A Minibinder Against the Response Regulator of RpoS

The surface covered by the binder, on the response regulator of RpoS from Sphingobacterium, consisted of one largely hydrophobic helix and the loops beside it, with charged and polar residues around the rim. All the structures and binding effects described here were inferred by computation, and none was observed experimentally.

Target sequence: MEKSELSAEKEKIFEIILIDDDSIFCFLVSKMIQSFTNMKIDLKIFSDGIIALNHLNALHIKGVAFPNVLLVDINMPLMNGWQFLEELESMKIFAGIDVPRVLIVSSSVSQEDLARANKIPYIERYLTKPFTAEQLFQALNVSN

Starting binder, 79 residues: SDFERELERVVEKIPSSRDRKMIRMLLDYLKQIAKNEEAMEDFERLLEGAIRKYKEPFVRALLRLLLEKAREMIREISQ

Computed backbone of the complex, before any changes:
Amino acid sequence: MEKSELSAEKEKIFEIILIDDDSIFCFLVSKMIQSFTNMKIDLKIFSDGIIALNHLNALHIKGVAFPNVLLVDINMPLMNGWQFLEELESMKIFAGIDVPRVLIVSSSVSQEDLARANKIPYIERYLTKPFTAEQLFQALNVSN
Amino acid sequence: SDFERELERVVEKIPSSRDRKMIRMLLDYLKQIAKNEEAMEDFERLLEGAIRKYKEPFVRALLRLLLEKAREMIREISQ
Repeated sequence: MEKSELSAEKEKIFEIILIDDDSIFCFLVSKMIQSFTNMKIDLKIFSDGIIALNHLNALHIKGVAFPNVLLVDINMPLMNGWQFLEELESMKIFAGIDVPRVLIVSSSVSQEDLARANKIPYIERYLTKPFTAEQLFQALNVSN
Repeated sequence: SDFERELERVVEKIPSSRDRKMIRMLLDYLKQIAKNEEAMEDFERLLEGAIRKYKEPFVRALLRLLLEKAREMIREISQ
């Protein structure tokens, strides 16, 4: 009985991390998430891949659950989204049971990036930004 | 409205499809929050920050037009 209550509590908040340095896009996504009323969605935004990586590594070390979804911009300065995902992979984050879903977010569609994403089994989807709330919620598999 | 038509006419001249979509989404958001003073002030702060960060002059000009419209709408709420 105690185990089922803990499980139910952890499943009531849907957690998203967005890694993207575009402040306007991040603002728009935050407002799309705020408009969703059918369940609680927690959005955390990192404009820097290194800071995001440190955050996820800290969760990993503490044994704290990862977010349900990572929205990863591949066109970030310093550490691009591919490098960010390679670092997460080296930390074995994608080797467990409750791995985050990964959605790539990009300003443009390149055949090279699409082919790369399609070869990586933990990448679920490639989204072209900006997108509408409807497109976001469809990609997240949630309905309002 | 005359503002929407003028903004759309100028937006169509932006070569980047991404930037056109972004400006249109900001306009749609502005309309959505039209009578919500707190949301308008939050949006105002976003636009002020974005204008300082964006280097492309044409997008910056449109962000300024949106900012001035938001300020006008805030003044109308306080009347």

The binder presented its second and third helices to this surface. Its M22, L26, A50 and Y54 surrounded target I24, while its Y29, F43 and L46 lay against target F27. Binder K21 and M25 covered target P130, and binder R18 and D42 formed salt bridges with target D22 and K31, respectively. Each mutant was made from the current lead, initially this design, and compared with it. All mutations were in the binder.

With K21F/L26K, the modelled interface deteriorated sharply. These helix 2 residues had rested on target P130 and I24, respectively, and the mutant could not be placed reliably. Putting a lysine against an isoleucine was a likely cost, although the effects of the two mutations could not be separated.

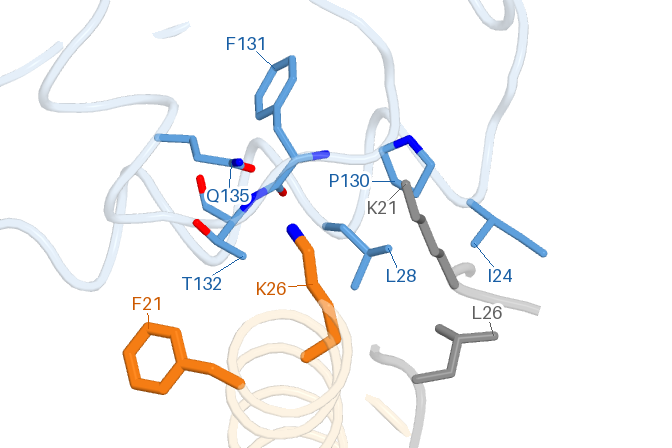
K21F/L26K overlaid on the earlier pose near target I24, L28 and P130, with old side chains in gray, new ones in orange and target residues in blue. Each close-up shows one of several predicted models, with close polar atoms joined by dashes; only those that persist from model to model count as bonds in the text.

Y29V was predicted to destabilize the complex severely. The tyrosine had reached from helix 2 to target F27 and K31, and no dependable pose emerged without it. A short, branched valine probably could not span that distance.

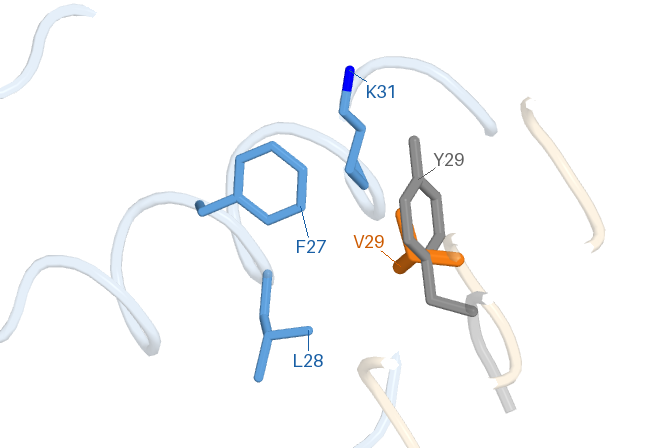
Y29V beside target F27, L28 and K31.

The modelled interaction got much weaker with L26E. The leucine had made a hydrophobic contact with target I24, whereas the mutant had no well-defined position. A carboxylate there would presumably have to shed water with no polar partner to compensate.

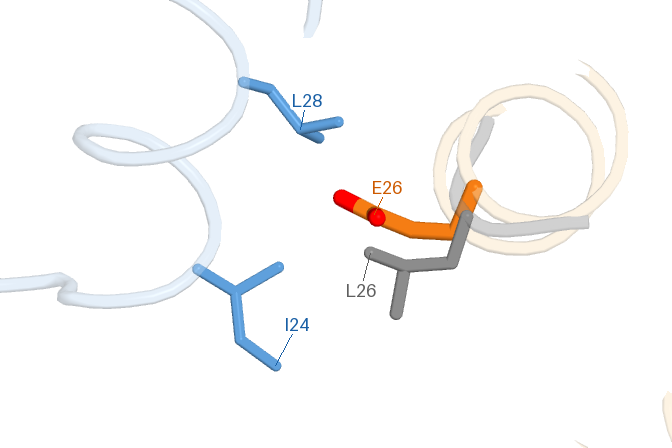
L26E superimposed on the earlier pose, with target I24 and L28.

L26F was also expected to be a far weaker binder. It kept a hydrophobic side chain where leucine had met target I24, yet the docking became uncertain. That suggested shape mattered too, with a rigid ring fitting poorly in the leucine's space.

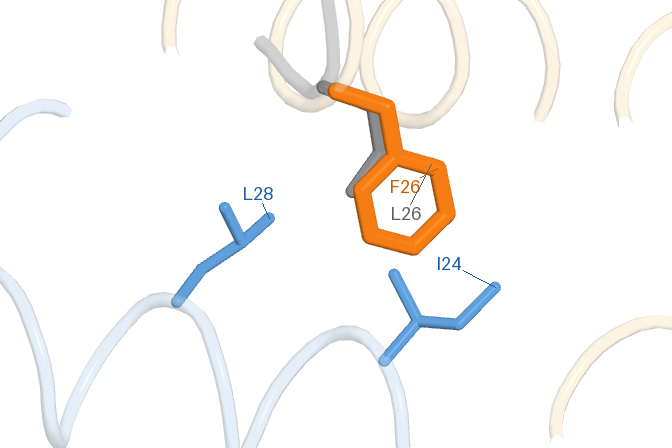
L26F laid onto the earlier pose next to target I24 and L28.

Y29M/L46S made the modelled interface deteriorate badly. Both original residues had touched target F27, one from helix 2 and the other from helix 3, and no convincing complex formed. A flexible chain and a small polar group may have left that ring poorly covered, but neither could be blamed individually.

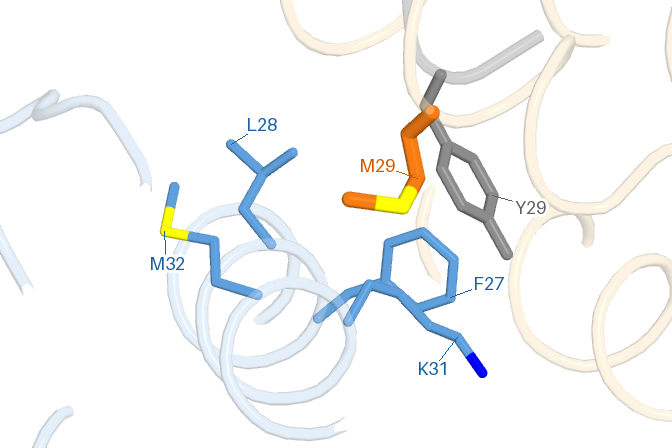
Y29M with target F27, L28, K31 and M32.

For L26K/D42H, the prediction was a strongly destabilized complex. The pair put a charge where leucine had met target I24 and removed the helix 3 carboxylate that had paired with target K31. With no trustworthy pose and no single mutant at binder position 42, the value of that salt bridge remained unknown.

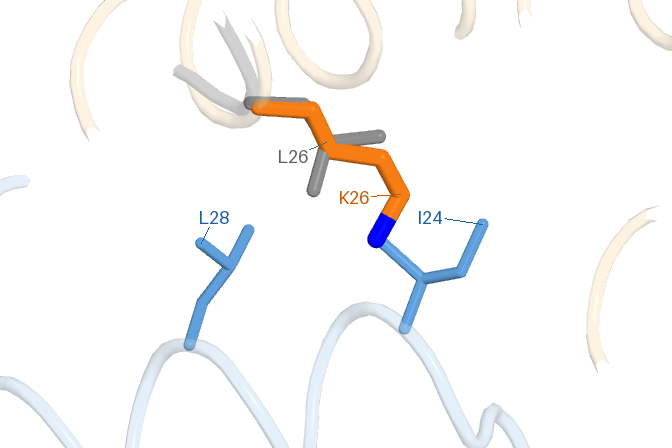
L26K overlaid on the earlier pose by target I24 and L28.

R18W/K21A gave a much weaker modelled interaction. On helix 2, the arginine had paired with target D22 and touched target S107, while the lysine had leaned on target P130. The mutant's placement was unresolved, and either substitution could have contributed.

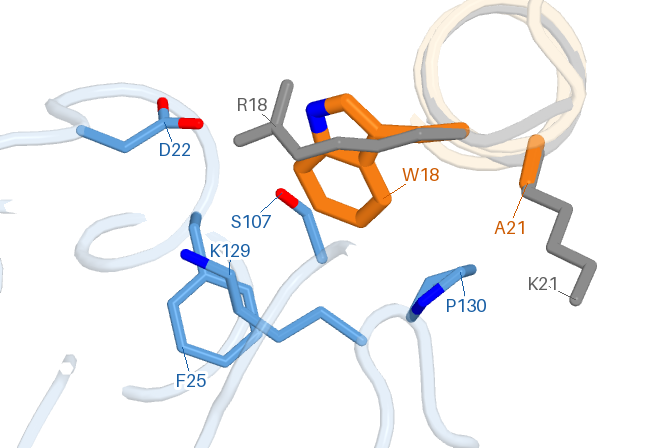
R18W/K21A among target D22, S107, K129 and P130.

The modelled interface improved with M22L/K53Q. On helix 2, the leucine kept the methionine's contact with target I24 and also reached target P130. On helix 3, the lysine had lacked a steady partner, but the glutamine hydrogen-bonded to target S23. Closer packing, the new bond or both could have accounted for the gain, and the double mutant became the current lead.

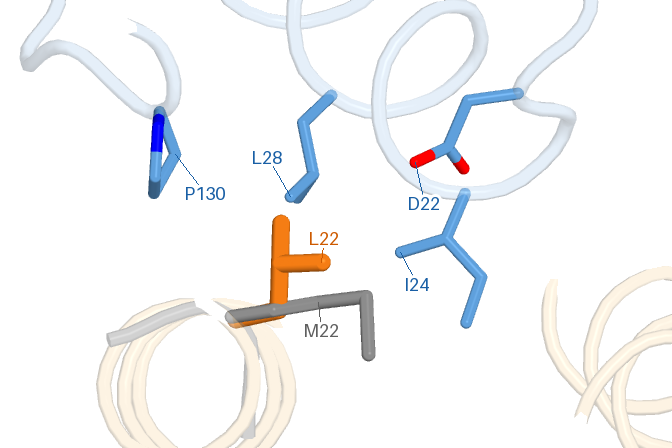
M22L with target D22, I24, L28 and P130.

In that background, L26M was expected to be a much weaker binder. The leucine had been touching both target I24 and L28, and methionine left the binding mode uncertain. Since even this conservative exchange fared poorly, the site seemed to need leucine's particular branched shape.

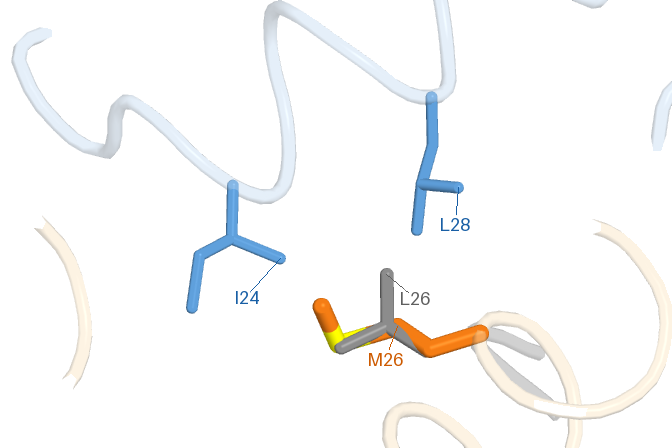
L26M facing target I24 and L28.

L46F was predicted to stabilize the complex greatly. Where the leucine on helix 3 had touched only target F27, the phenylalanine spread across target S23, I24 and F27. Its broad ring plausibly filled space left open along the target helix. Nearby, binder L26 gained contact with target F27, binder A50 lost contact with target I24, and binder D19 came close to the similarly charged target D22. The mutation was carried into the current lead.

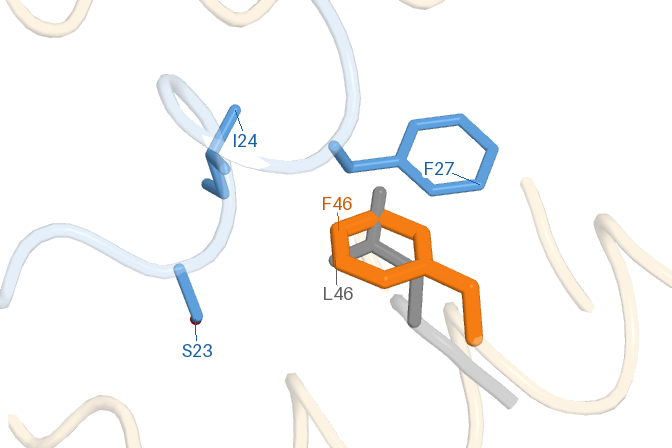
L46F against target S23, I24 and F27.

With K21A alone, the modelled interaction got far weaker. The lysine had lain against target P130, which the alanine scarcely reached. Lysine's long hydrocarbon stem can serve as a packing surface, and losing it was the likely cost.

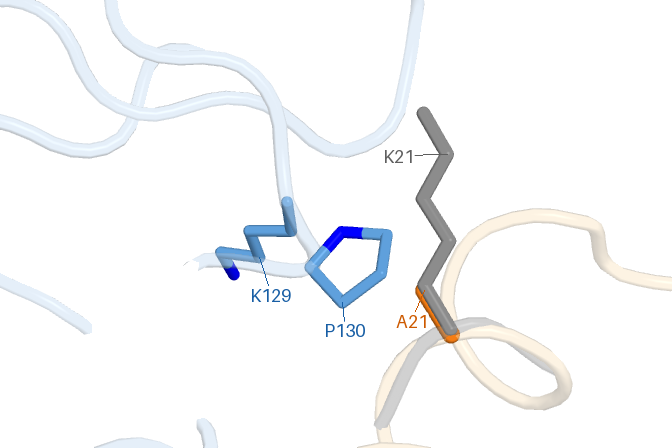
K21A near target K129 and P130, with the old binder laid onto the new pose.

The modelled interface deteriorated markedly with L22F. The ring touched target I24, F25 and P130, just as the leucine had, so those contacts did not explain the result. Elsewhere, binder F46 lost target S23 and binder D19 drew away from target D22, suggesting that the extra bulk had nudged the binder out of place.

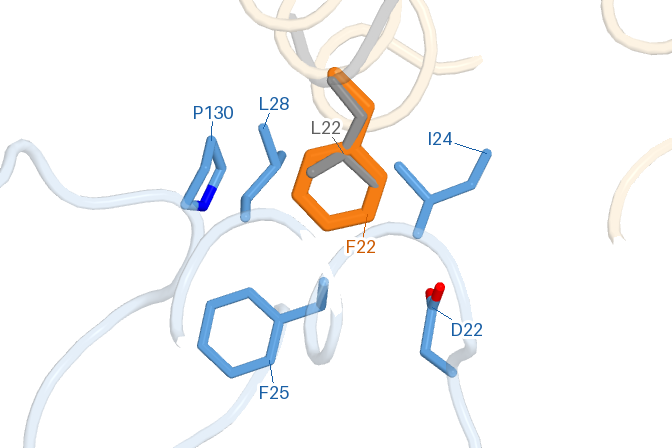
L22F surrounded by target I24, F25, L28 and P130.

R18T was expected to be a stronger binder. By this stage the arginine no longer had its salt bridge to target D22, and it sat on target S107 close to the positive target K129. The threonine only grazed target S107, K129 and P130, so relief of charge repulsion was a reasonable explanation. Binder Y54 also gained a hydrogen bond to the backbone of target S23. This mutant became the current lead.

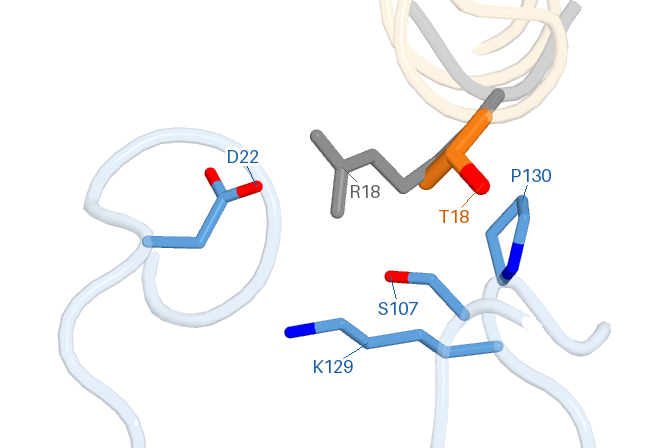
R18T beside target D22, S107, K129 and P130.

L22Q/Q32A left the modelled interaction about as strong as before. The new glutamine retained the leucine's contacts with target I24, F25 and P130, added target L28 and hydrogen-bonded to target D22. Binder T18 settled against target P130 and bonded to the backbone of target K129, while binder position 32, further along helix 2, had no steady contact in either form. The current lead was retained.

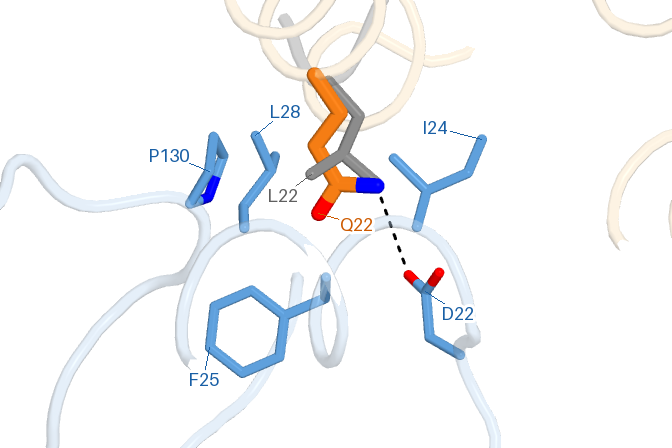
L22Q with target D22, I24, F25, L28 and P130.

Y29R was predicted to destabilize the complex greatly. The tyrosine's packing against target F27 and K31 gave way to an undefined pose. Arginine had the length but lacked the aromatic ring, and its charge may also have been unwelcome beside the target lysine.

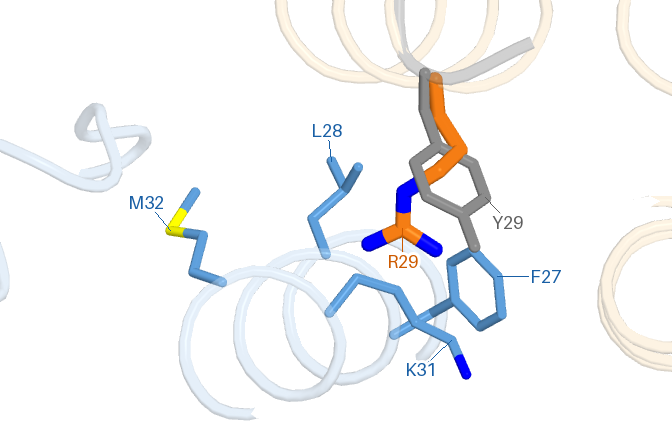
Y29R superimposed on the earlier pose, with target F27, L28, K31 and M32.

On its own, L22Q left the modelled interface essentially level with the current lead, and it was not kept. The glutamine again preserved the leucine's packing, reached target L28 and bonded to target D22. This time binder T18 bonded to the backbone of target S107 and touched target K129. The cost of burying an amide may have cancelled what the added contacts offered.

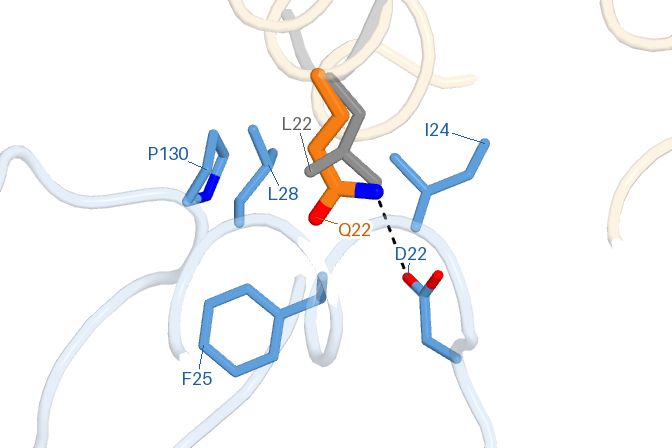
L22Q amid target D22, I24, F25, L28 and P130.

L63K made the modelled interaction much weaker. Both side chains reached target I24 from helix 4, but in the mutant binder Q53 lost its hydrogen bond to target S23, and binder Y54 lost its bonds to target D22 and the S23 backbone. A charge in this hydrophobic cluster apparently disturbed the neighbouring polar contacts.

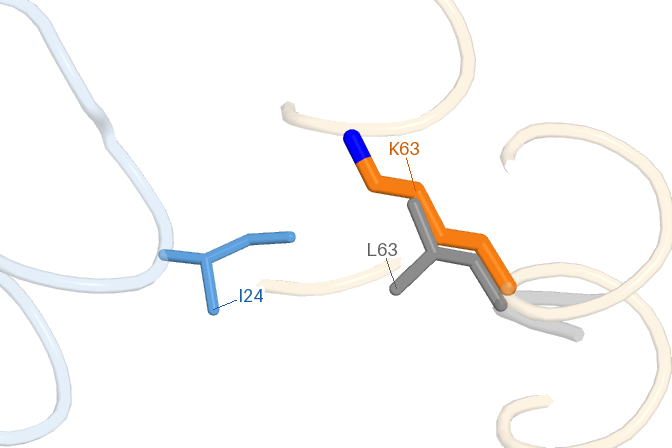
L63K next to target I24.

The Y29Q/L63M mutant was expected to be a far weaker binder. The original residues had covered target F27 and K31, and target I24, respectively, and their replacements gave no reliable arrangement. The result matched every other loss of the tyrosine, though a contribution from L63M could not be excluded.

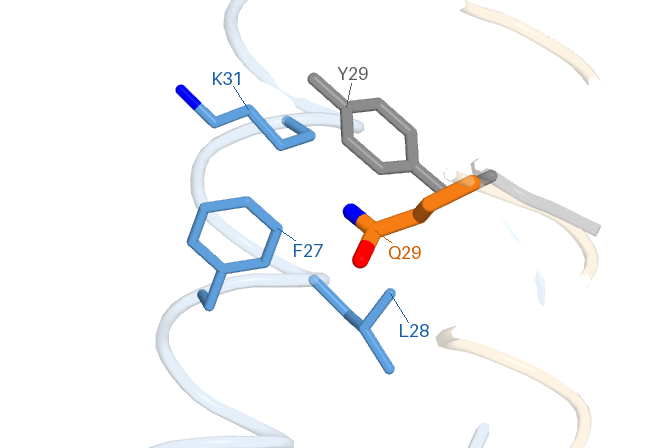
Y29Q laid onto the earlier pose near target F27, L28 and K31.

T18I/Y54R was predicted to leave the stability of the complex roughly unchanged. The isoleucine packed against target S107, K129 and P130, which the threonine had only brushed. In the binder loop, the arginine still touched target I24 but lost the tyrosine's hydrogen bonds to target D22 and the backbone of target S23 and I24. A gain may have offset a loss, or both may have mattered little. Neither mutation was kept.

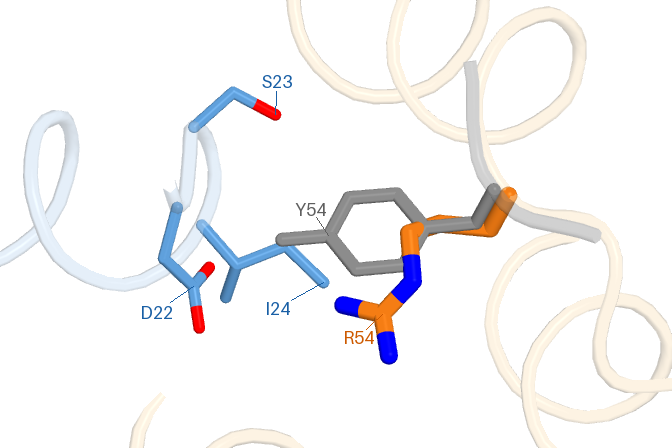
Y54R with target D22, S23 and I24.

The best design overall carried R18T/M22L/L46F/K53Q. Its interface was predicted with confidence, and it was expected to be a much stronger binder than the starting design.

Final sequence: SDFERELERVVEKIPSSTDRKLIRMLLDYLKQIAKNEEAMEDFERFLEGAIRQYKEPFVRALLRLLLEKAREMIREISQ

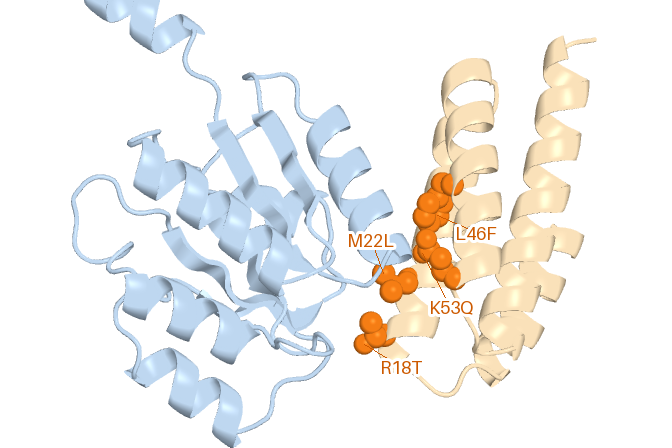
The whole final complex, with the target in pale blue, the binder in pale orange and the side chains that differ from the start as orange spheres.

The predictions favored a closely fitted hydrophobic cover over target I24, F27, L28 and P130. On the binder, that meant leucine at 26, tyrosine at 29, phenylalanine at 46 and the long stem of lysine at 21, alongside M25 and F43, which were never varied. Binder position 22 suited a medium-sized leucine or glutamine, and leucine was preferred to lysine at 63. At the rim, the predictions favored an uncharged threonine over arginine at binder position 18, near target K129. Binder D42, Q53 and Y54 supplied polar contacts, though their individual worth was not isolated. The changes to avoid, by these predictions, were a charge against target I24, a ring at binder position 22, a cut back to alanine at 21, and any of the replacements tried for binder L26 or Y29.